# Antibody Fv design against a YhcH/YjgK/YiaL family protein

The target is a YhcH/YjgK/YiaL family protein from Hymenobacteraceae.

Target sequence: MILDKLANAHRYTCLHPLFEQAFQYLQETDLATEPNGVHEINGKQLFAIVSEGKGVSKQEAKLEVHRKYIDIQFVISGTDHMGWKDLAMCSVPNDPYTEERDAAFFPDKTDNWFNVPAGSFTIFYPDDAHAAMITEEVVRKVVLKIAVK

Starting Fv, numbered sequentially along each chain: VH: EVQLQESGPSLVKPSQTLSLTCSVTGDSITSKSWSWIRKFPGNKLEYMGYILLYGSAYYHPSLKSRISITRDTSKNQYYLQLNSVTTEDTATYYCARGLPAYWGQGTSVTVSS VL: DIVLTQSPATLSVTPGDSVSLSCRASQSVDQLLHWYQQKSHESPRLLIKYAKNLQSGIPSRFSGSGSGTDFTLSINSVETEDFGMYFCQQNNSSSRTFGGGTKLEIK

Computed backbone of the complex, before any changes:
């Protein structure tokens, strides 16, 4: 997993053919006024999910993974509290993977928590089990979905 | 509300350097990408270049030997420098933010002896 | 450089007509294609981004479609304020280019 500021995004463009387009979207779009919902950037290969709202408590938090997509999660306003765990250290999912949602969920807990302030992003690969939106405050964010292939 | 305003000379002699300033209000120049675009007589647009959040600049290949885009974050301004101008550089010059989604008013520059 | 070819060069219509403007790229630009309007004595205005996403504040009579090399801007029921120049533009890496434009004029 990666945690960094948008100003440092150039460090990571070599990691995937579509990361340059993904970070270009974040740098060039007026995200403060971008409507909530799904925005296609490059078909099903790269799209954005813009959302604004409150999250859940740590007790309610669930670790999730995705198989078809890499997540770049960028915080527009507020602070997102996220958790991380290596998928290899997770138990059997209590909510198994389905193709339709591209997700599985795990009962496991993690000791790896961090704050993601406005202007910062995380990158989660398929083997990065993660929880996000662990907050009682309103957070506005973008989740970019980038096809693994 | 973001606003962009171009400033600089309206007349430049051939072989001189054209220098333009874009003054930005309502946003920080370190938060987005910023561009210089020009419109020639005959309504043709050229994307001259842009500067990214980390300060790297990118230029149209036909211009890269004589163009420079720089910024001063303390003044919230960015600049166009175009060396060795000819009459073919006569255009309206725009500064712009993002895709670009926001454009300045444009400044008309004539290159003539 | 990626060349963007717009057609037609000029399109003469009556208000209320529906129209389509074409932009063809010399090589794939994926969906990194944007549409702008420029009226006389005004700065360009972004209409459509990433081929099909309507920019905030732009009327819903504007729409975009396409990917790869073939792109279309559609205006459903042209209004008198829609007359002017229309440009497509691609942001594929550091090489960014504009099309030659289509002039939309009153018949």
């Amino acid at each position: 997993m990666i945690l960094d500021k948008l100003a440092n995004a150039h460090r990571y463009t070599c990691l995937h053919p579509l990361f340059e387009q993904a970070f270009q979207y974040l740098q060039e779009t007026d995200l403060a006024t971008e409507p909530n919902g799904v925005h296609e950037i490059n078909g099903k290969q790269l799209f954005a999910i813009v959302s604004e709202g409150k999250g859940v408590s740590k007790q309610e938090a669930k670790l999730e993974v995705h198989r078809k997509y890499i997540d770049i999660q960028f915080v527009i306003s507020g602070t997102d509290h996220m958790g991380w765990k290596d998928l290899a250290m997770c138990s059997v999912p209590n909510d198994p993977y389905t193709e339709e949602r591209d997700a599985a969920f795990f009962p496991d807990k993690t000791d790896n928590w961090f704050n993601v302030p406005a202007g910062s992003f995380t990158i989660f690969y398929p083997d990065d089990a993660h929880a996000a939106m662990i907050t009682e405050e309103v957070v506005r964010k973008v989740v970019l979905k980038i096809a693994v292939k | 509300e973001v606003q962009l305003q171009e400033s600089g000379p309206s007349l430049v002699k051939p072989s001189q350097t054209l220098s333009l300033t874009c003054s930005v209000t309502g946003d920080s120049i370190t938060s987005k990408s910023w561009s210089w675009i020009r419109k020639f007589p005959g309504n043709k647009l050229e994307y001259m270049g842009y500067i990214l959040l980390y300060g790297s600049a990118y230029y149209h290949p036909s211009l890269k030997s004589r163009i420079s885009i720089t910024r001063d974050t303390s003044k919230n301004q960015y600049y166009l420098q175009l060396n060795s101008v000819t009459t073919e550089d006569t255009a309206t010059y725009y500064c712009a933010r993002g895709l670009p989604a926001y454009w300045g008013q444009g400044t008309s520059v004539t290159v003539s002896s | 450089d990626i060349v963007l070819t717009q057609s037609p060069a000029t399109l003469s219509v009556t208000p209320g007509d529906s129209v389509s403007l074409s932009c063809r790229a010399s090589q794939s630009v994926d969906q990194l294609l944007h549409w702008y309007q420029q009226k006389s004595h005004e700065s360009p205005r972004l209409l459509i981004k990433y081929a099909k996403n309507l920019q905030s504040g732009i009327p819903s009579r504007f729409s975009g479609s396409g990917s790869g090399t073939d792109f279309t801007l559609s205006i459903n029921s042209v209004e008198t304020e829609d007359f002017g120049m229309y440009f497509c533009q691609q942001n594929n890496s550091s090489s960014r280019t504009f099309g030659g434009g289509t002039k939309l004029e009153i018949k």

All structures and outcomes here come from computational predictions of the binding interface, not from measurements.

## Step 1: heavy-chain L53G and light-chain R96V

Heavy-chain Leu53, which lies against target Leu6, Ala7 and Gln27, becomes glycine. Light-chain Arg96, salt-bridged to target Glu28, becomes valine.

The variant ranks far worse than the starting design and is dropped. No reliable complex is predicted. Removing a hydrophobic contact and a charge pair together is probably too much, though their shares cannot be separated.

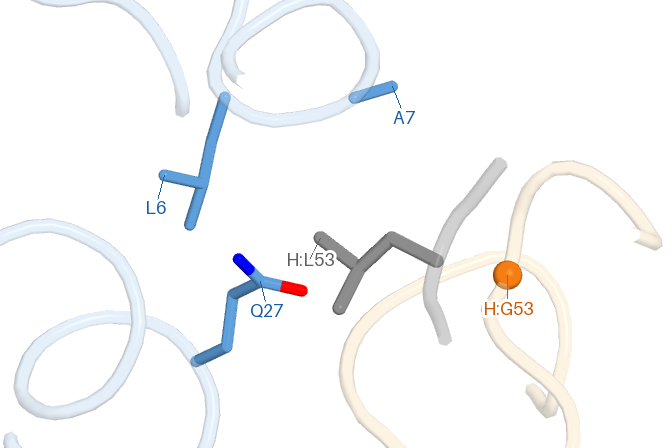
Heavy-chain L53G overlaid on the earlier pose near target Leu6, Ala7 and Gln27, with the old side chain gray, the new one orange and target residues blue. Each close-up shows one of several predicted models, with close polar atoms joined by dashes; some don't hold up in repeat predictions, and the text doesn't count them.

## Step 2: heavy-chain Y54D

In CDR-H2, heavy-chain Tyr54 rests against target His10. This step replaces it with aspartate.

Predicted affinity increases greatly, making this the best design so far. Asp54 only grazes target Ala7 and His10, so the contacts do not explain the gain. A small acidic group may suit the histidine's surroundings better than a bulky ring.

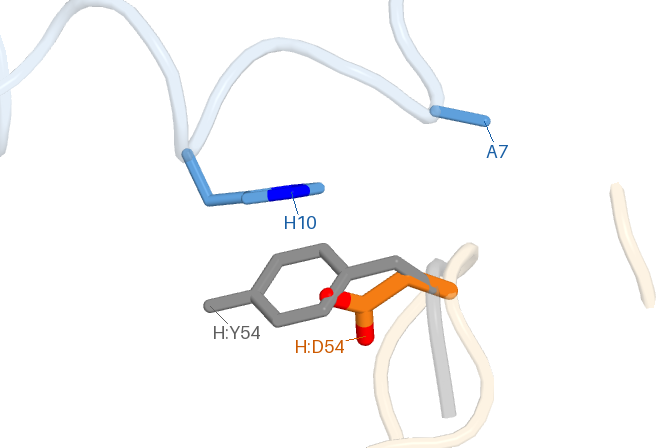
Heavy-chain Y54D beside target Ala7 and His10.

## Step 3: heavy-chain Y50N, R97S and G98Y with light-chain D30N

Heavy-chain Tyr50 and Gly98 both brush target Glu28, and heavy-chain Arg97 forms a salt bridge with target Asp30. Light-chain Asp30 hydrogen-bonds to target Gln21 and contacts Asn42.

With all four changed, the design ranks far worse and is set aside. The model cannot place it with confidence. Tyrosine may crowd the space that glycine leaves near target Glu28, but any of the changes could contribute.

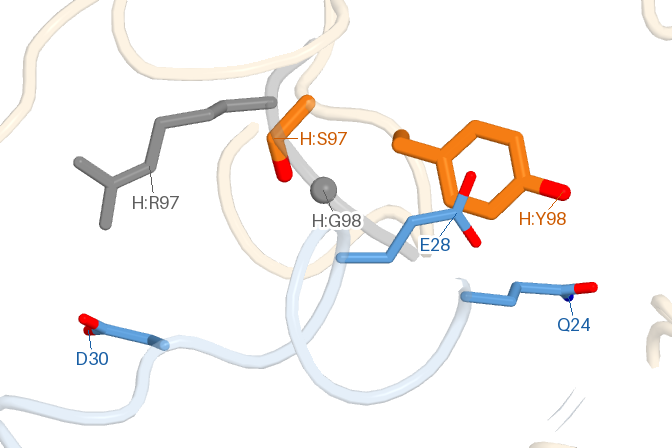
Heavy-chain G98Y and R97S overlaid on the earlier pose, with target Gln24, Glu28 and Asp30.

## Step 4: heavy-chain Y102W

Heavy-chain Tyr102, in CDR-H3, hydrogen-bonds to target Asp30 and packs against it. Here it becomes tryptophan.

Predicted affinity is essentially unchanged, and tyrosine stays. Trp102 keeps the hydrogen bond without the packing. Both rings carry a hydrogen-bond donor, which may be what this carboxylate mainly needs.

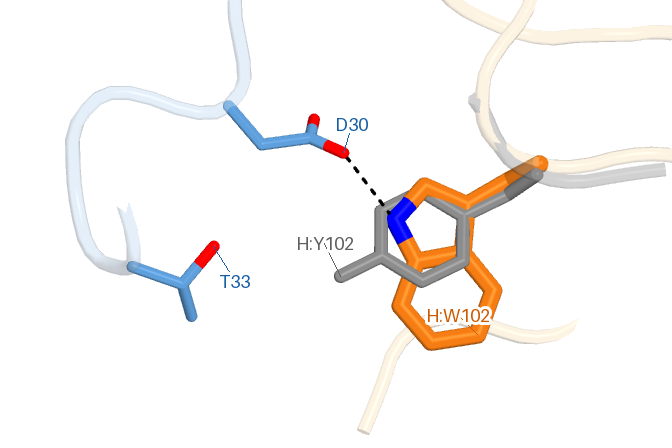
Heavy-chain Y102W with target Asp30 and Thr33.

## Step 5: heavy-chain L53Y and G98A

Heavy-chain Leu53 gives way to tyrosine at the patch formed by target Leu6, Ala7 and Gln27. Heavy-chain Gly98, at the edge of target Glu28, gains a methyl group.

The modelled interface deteriorates, so neither change is kept. Tyr53 contacts target Ala7 and Gln27 but misses Leu6, while Ala98 now packs against Glu28. The flat ring may fit less well than leucine, or the methyl may crowd CDR-H3.

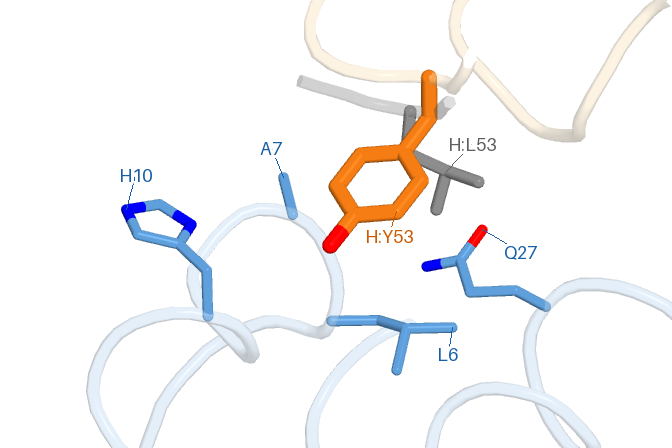
Heavy-chain L53Y among target Leu6, Ala7, His10 and Gln27.

## Step 6: heavy-chain L53Y and G98A with light-chain N53Q and N91T

The same heavy-chain pair is joined by two light-chain changes. Light-chain Asn53 hydrogen-bonds to the backbone of target Glu40. Light-chain Asn91 bonds to target Glu28 and, through its own backbone, to Gln24.

This combination ranks far worse than the best design so far and is discarded. It has no dependable pose. The light-chain changes seem to add to the cost of the heavy-chain pair, perhaps because the longer glutamine misplaces its amide, but neither is tested alone.

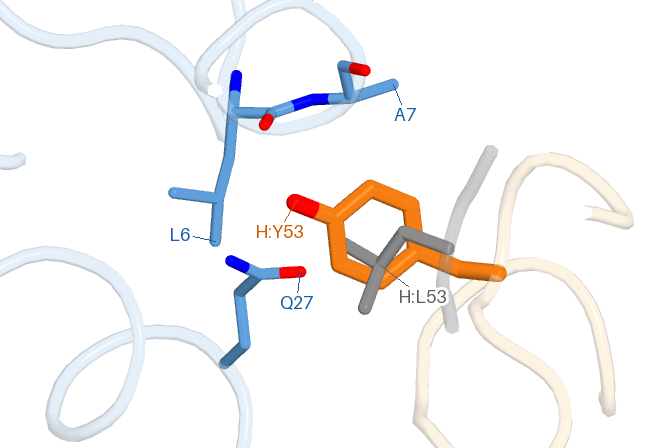
Heavy-chain L53Y overlaid on the earlier pose, near target Leu6, Ala7 and Gln27.

## Step 7: heavy-chain S33T and light-chain L32M

Heavy-chain Ser33, in CDR-H1, hydrogen-bonds to target Glu28. Light-chain Leu32, in CDR-L1, sits against target Gln21. They become threonine and methionine.

The modelled interface improves, and both changes are carried forward. Thr33 keeps the bond to target Glu28, packs against it and makes a backbone-to-backbone hydrogen bond with Gln27. Neighbouring heavy-chain Lys32 now contacts target Gln27, and Met32 reaches Ile41 as well as Gln21. Each change preserves the original chemistry while adding contact, so either or both could account for the gain.

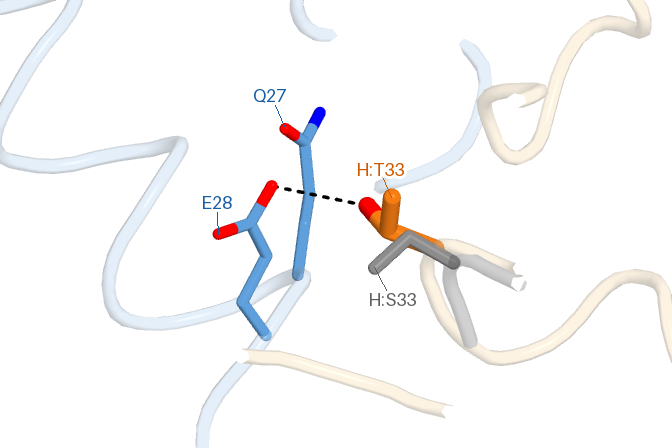
Heavy-chain S33T with target Gln27 and Glu28.

## Step 8: heavy-chain T33S and L53A

Heavy-chain Thr33, which engages target Gln27 and Glu28, returns to serine. Heavy-chain Leu53 is trimmed to alanine opposite target Leu6, Ala7 and Gln27.

Predicted affinity decreases sharply, and the pair is rejected. Ser33 retains the hydrogen bonds but loses the packing on target Glu28. Ala53 scarcely reaches target Ala7 and Gln27, and light-chain Asn91 loses a hydrogen bond to Gln24. Both changes strip carbon from the interface, so lost packing is the likely cause.

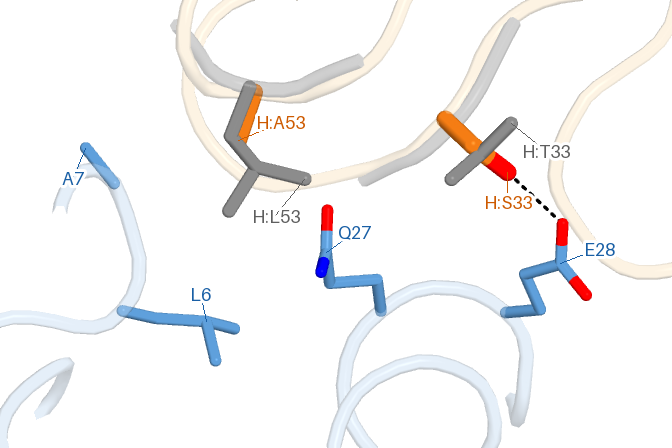
Heavy-chain T33S and L53A with target Leu6, Ala7, Gln27 and Glu28.

## Step 9: light-chain Y50K and K52Q

In CDR-L2, light-chain Tyr50 lies against target Tyr25 and Ile41, while light-chain Lys52 contacts target Glu40 and forms a salt bridge with it. They become lysine and glutamine.

The result ranks far worse and is not retained. Its placement on the target is uncertain. The changes put a charge where a ring covered hydrophobic surface and remove one that faced an acid, and either mismatch could be costly.

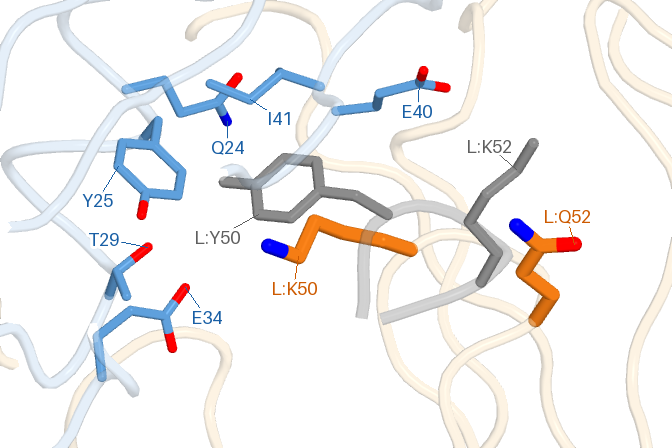
Light-chain Y50K and K52Q with target Tyr25, Glu40, Ile41 and nearby residues.

## Step 10: heavy-chain L53I

Heavy-chain Leu53 is exchanged for its isomer, isoleucine, against target Leu6, Ala7 and Gln27.

The two designs rank about equally, so leucine remains. Ile53 covers the same residues and adds a hydrogen bond from its backbone to target Gln27. Meanwhile heavy-chain Lys32 loses its packing on target Gln27, and light-chain Asn91 loses a bond to Gln24. The patch appears to accept either branched aliphatic shape.

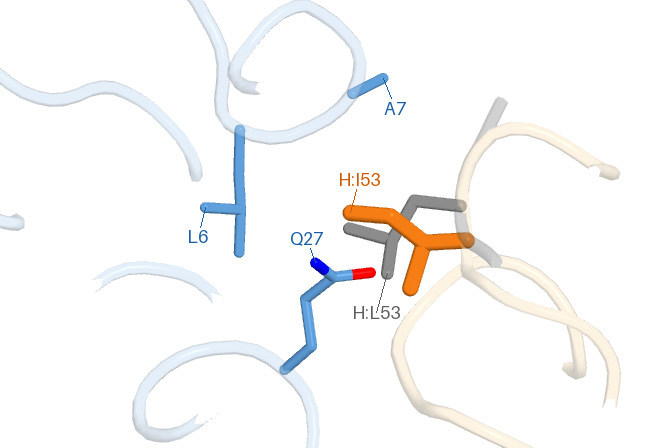
Heavy-chain L53I with target Leu6, Ala7 and Gln27.

## Step 11: heavy-chain L53Y and D54Y with light-chain M32Q and N91T

Tyrosines replace heavy-chain Leu53, on target Leu6, Ala7 and Gln27, and heavy-chain Asp54, which by now hydrogen-bonds to and packs against target His10. Light-chain Met32 contacts target Gln21 and Ile41, and light-chain Asn91 bonds to Gln24 and Glu28.

The modelled interface deteriorates markedly, and all four changes are dropped. Tyr53 keeps the patch and bonds to the backbone of target His10, while Gln32 bonds to Gln21 and the Ile41 backbone. However, Tyr54 merely packs on target His10, and Thr91 hardly meets Gln24. Heavy-chain Thr33 and Leu99 also lose their backbone bonds to target Gln27 and Glu28. Given step 2, restoring Tyr54 probably explains part of the loss.

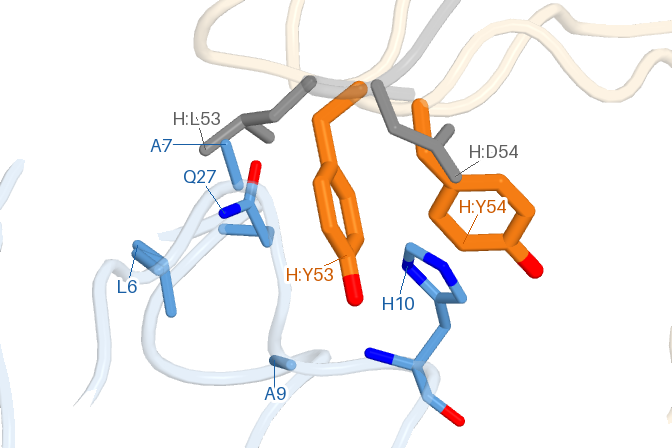
Heavy-chain L53Y and D54Y with target Leu6, Ala7, Ala9, His10 and Gln27.

## Step 12: heavy-chain Y102E and light-chain R96Y

Heavy-chain Tyr102, hydrogen-bonded to target Asp30, becomes glutamate. Light-chain Arg96, the salt-bridge partner of target Glu28, becomes tyrosine.

Predicted affinity decreases, leaving the best design so far in place. Glu102 brings a negative charge close to target Asp30, and Tyr96 offers only neutral hydrogen bonds to Gln24 and Glu28. Heavy-chain Thr33 lets go of target Glu28, and light-chain Met32 shifts from Ile41 to Gln24. Both changes plausibly worsen the charge match with this acidic stretch.

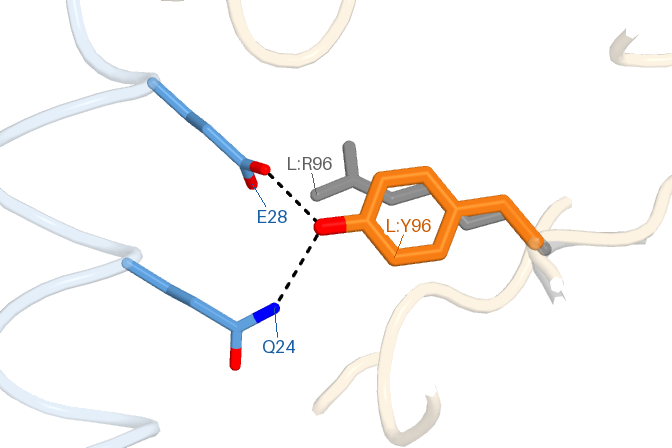
Light-chain R96Y with target Gln24 and Glu28.

## Step 13: heavy-chain L53I and G98L with light-chain K49D and S56K

Heavy-chain Leu53 packs against target Leu6, Ala7 and Gln27, and heavy-chain Gly98 skims Glu28. Light-chain Lys49, a framework residue, forms a salt bridge with target Glu34, while light-chain Ser56 lightly touches Thr33.

The variant ranks worse and is not adopted. Ile53 behaves as in step 10, and Lys56 remains peripheral. Leu98 presses against target Glu28, Thr29 and Asp30, and Asp49 faces the like charge of Glu34. The heavy-chain Arg97 salt bridge disappears, as does some packing by heavy-chain Lys32 and light-chain Met32. Since L53I alone is neutral, repulsion at Asp49 and crowding at Leu98 are the likelier causes.

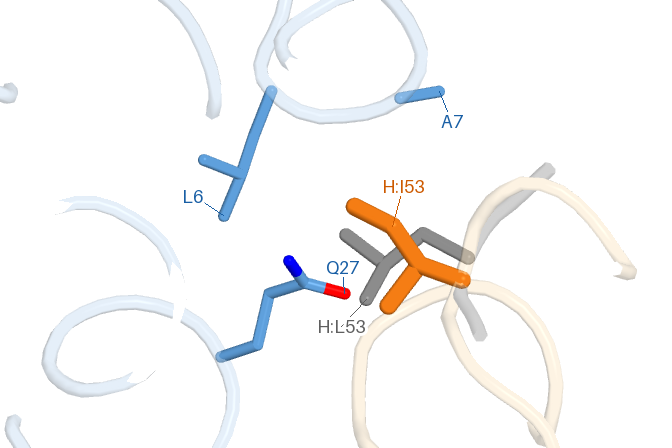
Heavy-chain L53I facing target Leu6, Ala7 and Gln27.

## Step 14: heavy-chain W34L with light-chain Y50F, N91T and N92F

Heavy-chain Trp34 has no consistent contact with the target. On the light chain, Tyr50 packs against target Tyr25 and Ile41, Asn91 hydrogen-bonds to Gln24 and Glu28, and Asn92 bonds to Gln21.

Predicted affinity increases, and this becomes the best design so far. Phe50 keeps the ring's contacts, suggesting that the hydroxyl is dispensable. Thr91 holds target Gln24 but not Glu28, Phe92 just brushes Gln21, and Leu34 still makes no steady contact.

Elsewhere, heavy-chain Lys32 bonds to the backbone of target Leu26, light-chain Lys49 packs against Thr29, and light-chain Met32 trades Ile41 for Gln24. Heavy-chain Arg97 loses its salt bridge to target Asp30, so that pair seems inessential. The gain may reflect a small resettling of the interface and cannot be assigned to one change.

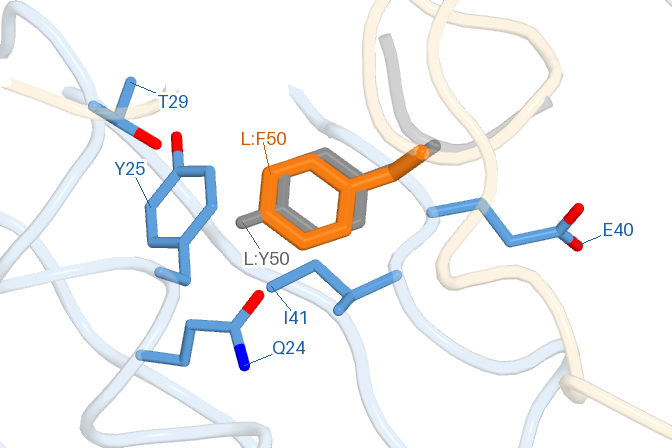
Light-chain Y50F with target Tyr25, Ile41 and nearby residues.

## Step 15: heavy-chain L53D

Aspartate replaces heavy-chain Leu53 at its contact with target Leu6, Ala7 and Gln27.

The modelled interface deteriorates, and leucine is kept. Asp53 reaches only target Ala7, and heavy-chain Asp54 stops packing against His10. A short, charged side chain probably covers this partly hydrophobic patch poorly, even though aspartate suits the next position.

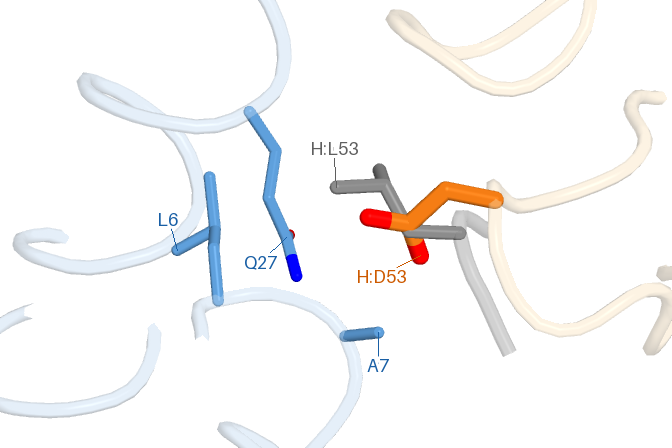
Heavy-chain L53D with target Leu6, Ala7 and Gln27.

## Step 16: heavy-chain D54K and G98R with light-chain F50Y and R96Y

Heavy-chain Asp54 bonds to and packs against target His10, and heavy-chain Gly98 sits just within reach of Glu28. Light-chain Phe50 covers target Tyr25 and Ile41, and light-chain Arg96 pairs with Glu28.

Changing all four gives a design that ranks far worse and is discarded. No trustworthy pose emerges. Tyr50 was tolerated earlier, so suspicion falls on the charge reversal at heavy-chain 54, the bulk at heavy-chain 98 and the removal of light-chain Arg96.

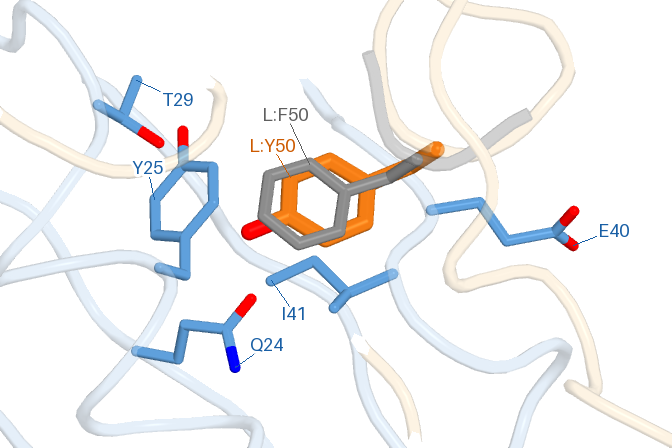
Light-chain F50Y overlaid on the earlier pose, with target Tyr25, Ile41 and nearby residues.

## The resulting design

The best design overall comes from step 14. It carries heavy-chain S33T, W34L and Y54D with light-chain L32M, Y50F, N91T and N92F. It ranks far better than the start, and its interface is predicted with confidence.

Final sequence: VH: EVQLQESGPSLVKPSQTLSLTCSVTGDSITSKTLSWIRKFPGNKLEYMGYILLDGSAYYHPSLKSRISITRDTSKNQYYLQLNSVTTEDTATYYCARGLPAYWGQGTSVTVSS VL: DIVLTQSPATLSVTPGDSVSLSCRASQSVDQMLHWYQQKSHESPRLLIKFAKNLQSGIPSRFSGSGSGTDFTLSINSVETEDFGMYFCQQTFSSSRTFGGGTKLEIK

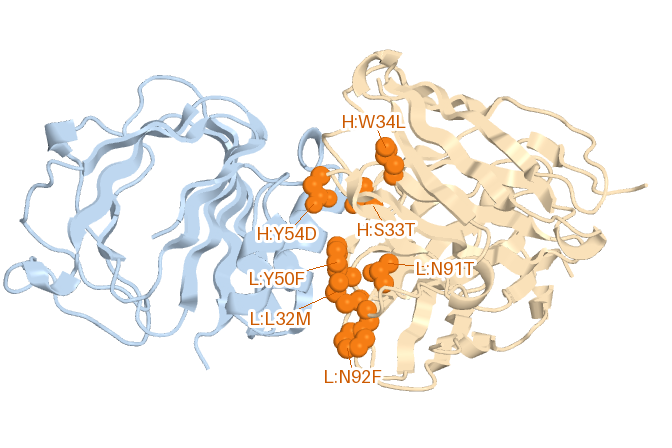
The whole final complex, with the target pale blue, the binder pale orange and side chains that differ from the start as orange spheres.

## What this target wants

On the heavy chain, the predictions favor leucine or isoleucine at 53 against target Leu6, Ala7 and Gln27, and aspartate at 54 beside His10. Y54D is the only gain traced to a single change. They also favor Thr33 at target Gln27 and Glu28, and a ring with a hydrogen-bond donor at 102 for target Asp30.

On the light chain, the favored design has an aromatic ring at 50 over target Tyr25 and Ile41, with Met32 and Thr91 at Gln24. Arg96, Lys49 and Lys52 meet target Glu28, Glu34 and Glu40, respectively, while light-chain Asp30, Gln31 and Asn53 hydrogen-bond along target Glu40 to Gly43. These preferences are less certain, because no light-chain position was changed alone.

The predictions argue against tiny, aromatic or acidic residues at heavy-chain 53, enlarging heavy-chain Gly98, removing the light-chain salt bridges, and placing acids opposite target Asp30 or Glu34. Most of those warnings also rest on combined changes.